Biochemist: The target is a barstar (barnase inhibitor) domain-containing protein from Gammaproteobacteria: MDVTFFTEVDDNAFKSSDDIPDDSILGGGRFTKDNISELLECFKSGSSAQTDNLWLLSVNFSETLSIIDDEKIKIIAEHWSQESSWGNTDVNAVDLANHLLELKYSYSNSSKRIWVFFE

The starting antibody Fv, numbered sequentially along each chain, is: VH: QVQLQESGPGLVKPSQTLSLTCSFSGFSISTGGYYVGWIRQPSGKGLEWLAHIYSADLTEYNPSLKSRLTISKDTSKNQVSLKITSVTAADTAVYFCARGLYGRPDDQSWGQGTLVTVSS VL: DIQMTQSTSSLSASVGDRVTITCRASQSVRFYLNWYQQKPGKAVKLLIYWAKRLASGVPSRFSGSGSGTDYTLTISSLQQEDFATYFCQQRYGSLLTFGQGTKLEIK

Predicted starting complex, target first:
Amino acid sequence: MDVTFFTEVDDNAFKSSDDIPDDSILGGGRFTKDNISELLECFKSGSSAQTDNLWLLSVNFSETLSIIDDEKIKIIAEHWSQESSWGNTDVNAVDLANHLLELKYSYSNSSKRIWVFFE
Amino acid sequence: QVQLQESGPGLVKPSQTLSLTCSFSGFSISTGGYYVGWIRQPSGKGLEWLAHIYSADLTEYNPSLKSRLTISKDTSKNQVSLKITSVTAADTAVYFCARGLYGRPDDQSWGQGTLVTVSS
Amino acid sequence: DIQMTQSTSSLSASVGDRVTITCRASQSVRFYLNWYQQKPGKAVKLLIYWAKRLASGVPSRFSGSGSGTDYTLTISSLQQEDFATYFCQQRYGSLLTFGQGTKLEIK
Repeated sequence: MDVTFFTEVDDNAFKSSDDIPDDSILGGGRFTKDNISELLECFKSGSSAQTDNLWLLSVNFSETLSIIDDEKIKIIAEHWSQESSWGNTDVNAVDLANHLLELKYSYSNSSKRIWVFFE
Repeated sequence: QVQLQESGPGLVKPSQTLSLTCSFSGFSISTGGYYVGWIRQPSGKGLEWLAHIYSADLTEYNPSLKSRLTISKDTSKNQVSLKITSVTAADTAVYFCARGLYGRPDDQSWGQGTLVTVSS
Repeated sequence: DIQMTQSTSSLSASVGDRVTITCRASQSVRFYLNWYQQKPGKAVKLLIYWAKRLASGVPSRFSGSGSGTDYTLTISSLQQEDFATYFCQQRYGSLLTFGQGTKLEIK
């Protein structure tokens, strides 16, 4: 699925990633819902689904993301790459680390909650 | 303002190792949140990505060239280097370095390029 | 590997023209598509990031559009300084790949 991490949602008209304000986008990629659930577990975090495809991540995720250093991101990416949701997919831990580093640096100094949209 | 300058040998003989250096001004590679890449362009042809090195010491290589490439950094000299082993005429190109920042996709800086010719 | 194809290698236009350059990816690259301008003897310049966002200092006559596999760069009113080669580039996959380039020549 195409996945977008972002900080602003307009509840009244939300249908697709086109409804996400461009300046609120933190990053994304192609992941399954199970991939993202396992990522949240690596952060000791969770989510609440507003819809099946629109999740609000726990405050713990954004709080951890705001203080985590690059070495810990690399460790999390390695653990995430070893989770079962990848199945037989050849996943690259460096590629996952780069996705997480993009989220970390994009989120820098924000106090807003993080949303995830699957489409 | 960030400036990048490529430095290379100009002329290299086949089978030798090509060494390239990217020097930075207005930017320190001892900081975090960056990536530096090497890109080459044969005369009259398109751009080919070769490698990235990241501030967290992660490296990535073009799979078709991986066995011949080594990217590294020297923080004391504020430089990033690329080595290409066993060069052939196919490695004749202009070589660029470029720097990007995580969380700033609008901000990239490229060098002007350095020509390397592989000829016997 | 995600291959980027710019089917037009060369394009001629006059100052003041509206110009469109196209780029096709072999699979979806979502919004991770950049456009670059290359002039002889000059550093490559980022024009567009995330398919449609102008990079800092880029004139508003440049715009990007597209999604999935099909992308366009548009110059709404061509200027003398816009003759250059234009490349698309995807950053979605782990192997970064560029289109072959489209050379814009001014009549």

All structures and binding effects here are computed predictions, plausible but unmeasured.

Does VH L58D/T59M with VL R53D damage the interface?

Structural biologist: Yes, binding likely suffers badly, and no reliable pose emerges. VH Leu58 packs against target Lys74 and Val94, VH Thr59 grazes Val94, and VL Arg53 rests on target Asp22. The aspartates may sacrifice hydrophobic packing and repel Asp22. The starting design remains the incumbent.

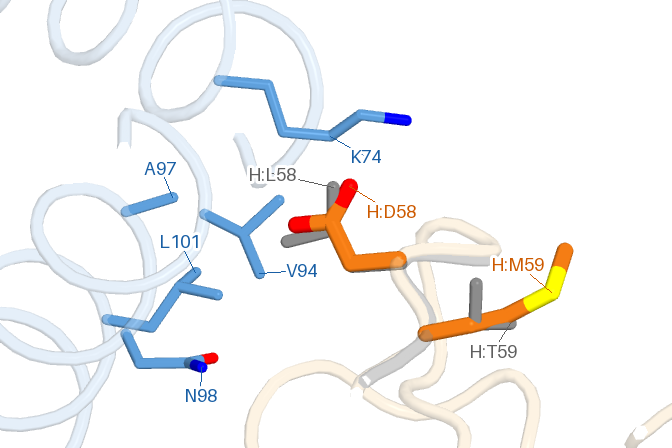
VH L58D/T59M overlaid on the earlier pose near target Lys74 and Val94, with old side chains gray, new ones orange and target residues blue. Here and below, any dashes link polar atoms that lie close in one sampled model; the text goes by what most predictions agree on, which may be fewer bonds.

Biochemist: Could VH L58Y with VL Y32T cost the binder some grip?

Structural biologist: Yes, the predicted grip loosens sharply, leaving the placement uncertain. Tyrosine may be too bulky for VH Leu58's site, while threonine probably cannot reach the target Gly28 backbone, which VL Tyr32 hydrogen-bonds.

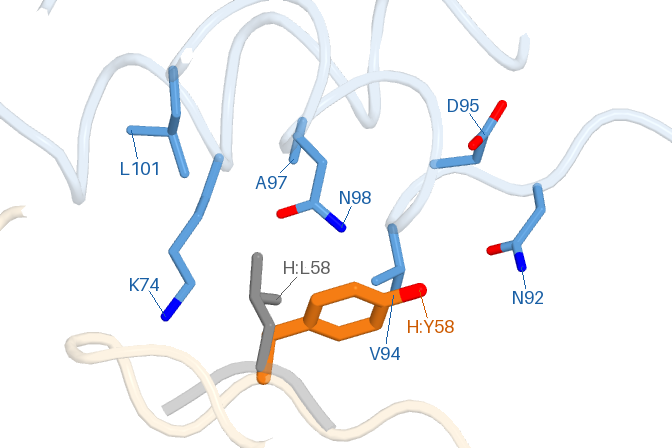
VH L58Y overlaid on the earlier pose near target Lys74 and Val94.

Biochemist: How is binding affected by VH Y102N with VL R53N?

Structural biologist: Very negatively, in the prediction, with no dependable pose. VH Tyr102 hydrogen-bonds target Asn98 and lies against Leu101, Glu102 and Tyr105. Asparagine probably covers that helical surface poorly, and the VL replacement removes a positive charge beside target Asp22.

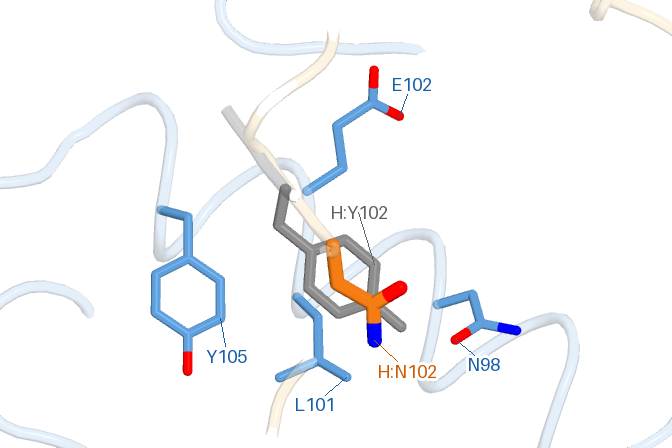
VH Y102N with target Asn98, Leu101, Glu102 and Tyr105.

Biochemist: Can I order VH G32D with VL R30I without worrying about losing binding?

Structural biologist: Yes, binding is expected to improve, and this becomes the incumbent. VL Arg30's hydrogen bonds to target Val3 and Thr4 and salt bridge to Glu119 disappear, while isoleucine keeps the packing against Asp2 and adds Gly29. VH Gly32 only brushes target Tyr105, and its replacement sits near the like-charged target Asp70. These contacts don't readily explain the gain.

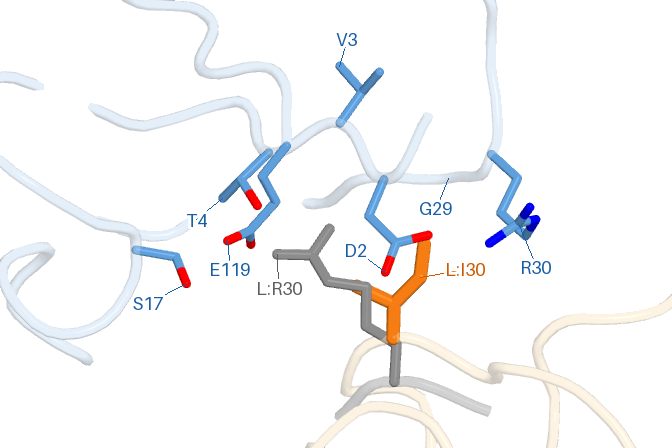
VL R30I with target Asp2, Thr4, Gly29 and Glu119.

Biochemist: Does VH A56V with VL R53K make a better or a worse binder?

Structural biologist: A better one, as modelled, and both replacements carry forward. VH Val56 packs against target Asp70, Glu71 and Lys74, while the backbone hydrogen bond to Lys74 passes from VH Ala56 to VH Asp57. VL Lys53 keeps arginine's bond to the target Asp22 backbone and adds a salt bridge to Asp23. Either fuller packing or charge pairing could help.

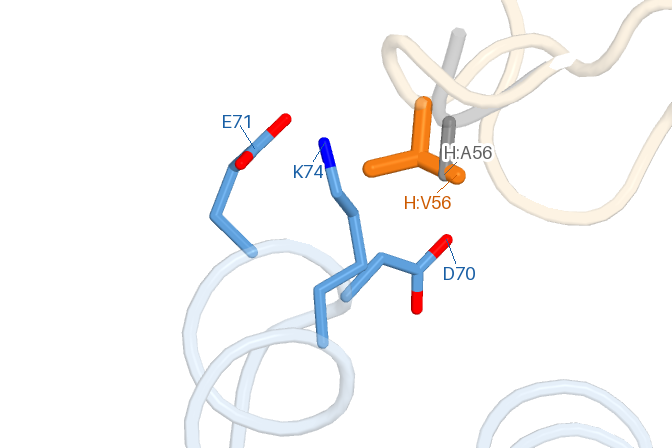
VH A56V with target Asp70, Glu71 and Lys74.

Biochemist: Would VH G100S/Y102L with VL L96F harm the interface?

Structural biologist: No, it likely benefits binding, giving a new incumbent. VH Leu102 loses tyrosine's contacts with target Asn98 but still covers Leu101, Glu102 and Tyr105, and VH Tyr54 gains packing against target Asn98 and Leu101. The other two positions make no steady target contact before or after, though indirect contributions are possible.

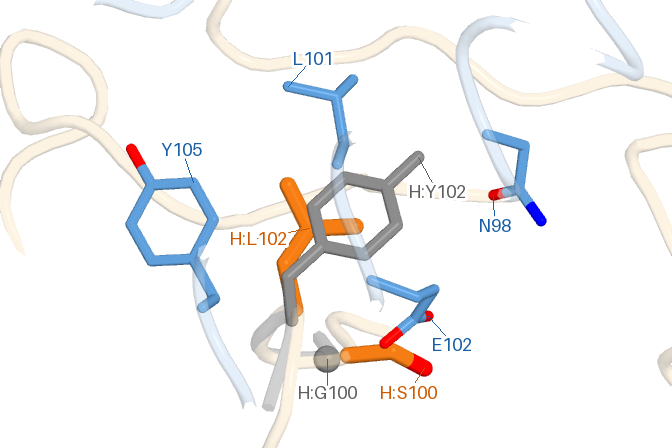
VH G100S/Y102L with target Asn98, Leu101, Glu102 and Tyr105.

Biochemist: Might VH G103N with VL S94T loosen the grip?

Structural biologist: Yes, the predicted grip loosens greatly. VH Asn103 touches target Tyr105 but loses glycine's backbone hydrogen bond to Glu102. VL Thr94 merely rests against target Asp95, whereas serine hydrogen-bonds it and contacts Val94. VL Gly93 also loses its bond to target Asn98, suggesting these loops have little spare room.

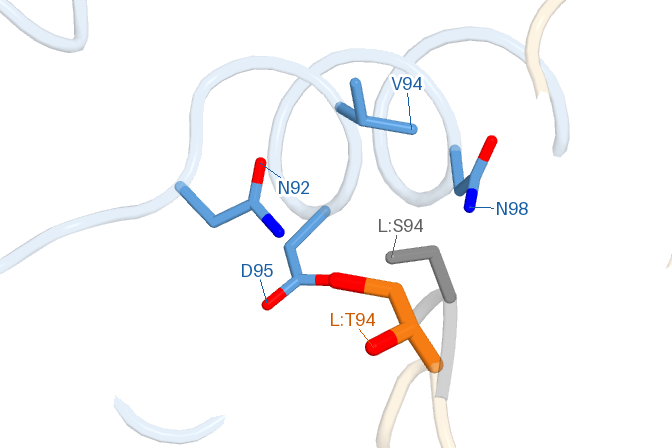
VL S94T with target Val94, Asp95 and Asn98.

Biochemist: What does VH T59Y/L102Y with VL I30D do to binding?

Structural biologist: Predicted binding falls steeply, with no trustworthy pose. Earlier incumbents accommodate VH Tyr102, so I suspect the other replacements. VL Ile30 packs against target Asp2, Gly29 and Arg30, where aspartate could repel Asp2, and VH Tyr59 adds bulk near target Val94.

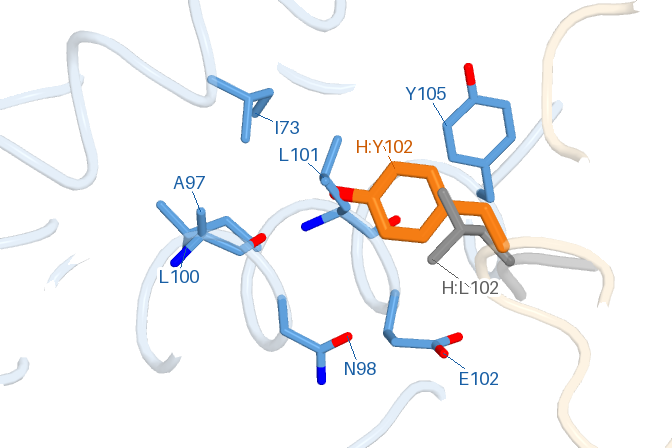
VH L102Y overlaid on the earlier pose near target Leu101, Glu102 and Tyr105.

Biochemist: Is VH E60W with VL W50L safe to order?

Structural biologist: No, binding likely drops. VH Trp60 keeps contact with target Val94 and adds Asn98, but forfeits glutamate's hydrogen bond to Asn92. Bonds from VH Tyr54 to target Asn98 and VH Gly33 to target Tyr105 also go. The smaller VL Leu50 loses tryptophan's packing against target Ile25.

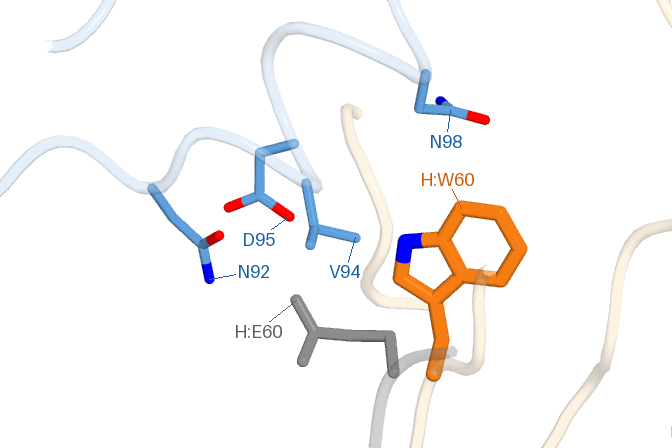
VH E60W with target Asn92, Val94 and Asn98.

Biochemist: Is the binder better or worse with VH Y35A/G103N?

Structural biologist: Far worse, by prediction, and its placement is unresolved. VH Tyr35 only skims target Glu102, whereas VH Gly103 hydrogen-bonds it. A second large loss involving G103N casts suspicion on that replacement, although neither step isolates it.

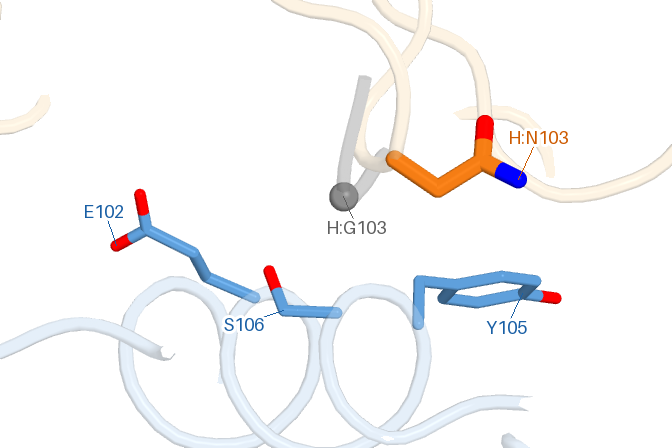
VH G103N with target Glu102, Tyr105 and Ser106.

Biochemist: Does VH E60L with VL Y92T damage the interface?

Structural biologist: No, binding likely holds, and the incumbent stays. VH Leu60 retains target Val94 but loses the Asn92 bond. VL Thr92 gives up most of tyrosine's contact with target Gly29, Arg30 and His99. A new hydrogen bond from VL Arg91 to target Asn98 may compensate.

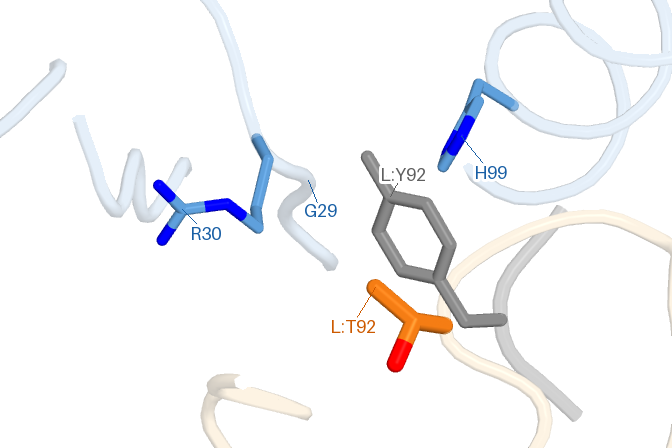
VL Y92T with target Gly29, Arg30 and His99.

Biochemist: Could VH V36A/D57G with VL R91K weaken the grip?

Structural biologist: No, the modelled grip stays about the same, so the incumbent stands. VL Lys91 gains a hydrogen bond to target Asn98, perhaps offsetting the loss of VH Asp57's backbone bond to target Lys74. VH position 36 has no steady target contact either way.

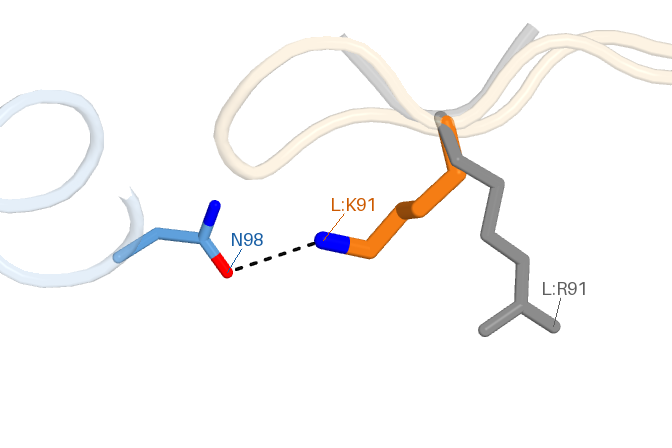
VL R91K with target Asn98.

Biochemist: How does binding respond to VL K52L/G93I?

Structural biologist: Negatively, the prediction says. Leucine cannot keep VL Lys52's salt bridge to target Asp22. VL Ile93 leans on target Asp95 but loses glycine's backbone bond to Asn98. The added hydrophobic bulk apparently fails to repay those polar contacts.

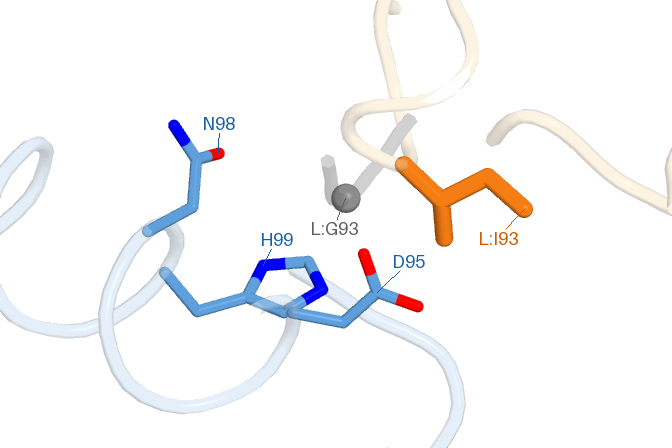
VL G93I with target Asp95, Asn98 and His99.

Biochemist: Can I order VH E60W with VL Q27D and expect to keep binding?

Structural biologist: No, binding likely drops. VL Asp27 trades glutamine's hydrogen bond and packing with target Arg30 for a salt bridge. However, the VH bonds to target Asn92, Asn98 and Tyr105 vanish as in the earlier E60W step, and VH Tyr54 again switches to target Asp70 and Tyr105. That repetition suggests tryptophan disturbs its neighbours.

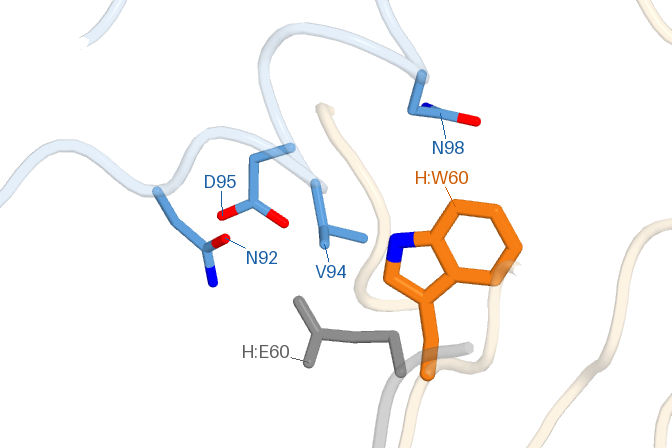
VH E60W with target Asn92, Val94, Asp95 and Asn98.

Biochemist: Which design is best overall?

Structural biologist: The one carrying VH G32D/A56V/G100S/Y102L and VL R30I/R53K/L96F, with a confidently modelled interface and far better predicted binding than the start: VH: QVQLQESGPGLVKPSQTLSLTCSFSGFSISTDGYYVGWIRQPSGKGLEWLAHIYSVDLTEYNPSLKSRLTISKDTSKNQVSLKITSVTAADTAVYFCARSLLGRPDDQSWGQGTLVTVSS VL: DIQMTQSTSSLSASVGDRVTITCRASQSVIFYLNWYQQKPGKAVKLLIYWAKKLASGVPSRFSGSGSGTDYTLTISSLQQEDFATYFCQQRYGSLFTFGQGTKLEIK

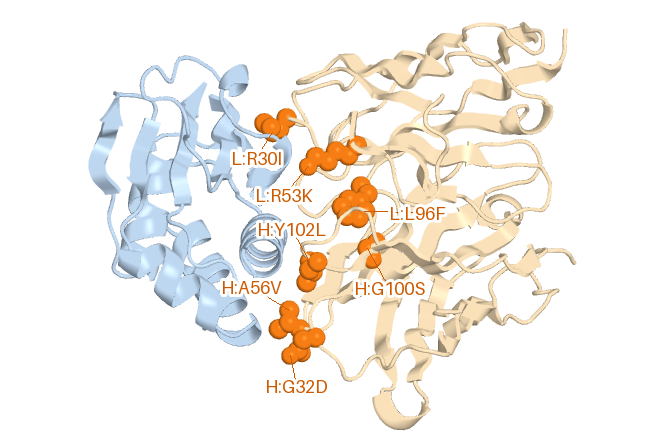
The final complex, with the target pale blue, the binder pale orange and side chains that differ from the start as orange spheres.

Biochemist: What does this target want from a binder?

Structural biologist: The predictions favor moderately sized hydrophobic side chains at VH 56, 58 and 102 against the target's helices, with VH Tyr54 bonding target Asn98. They favor isoleucine at VL 30, aromatics at VL 31, 32 and 50 along target Ile25 to Gly28, and lysines at VL 52 and 53 beside target Asp22. Small residues at VH 103 and VL 93 and 94 appear to preserve backbone hydrogen bonds.

They disfavor enlarging those small residues, tryptophan at VH 60, and aspartate at VH 58 or VL 30 or 53. Every step combines replacements, so each single-position preference remains an inference.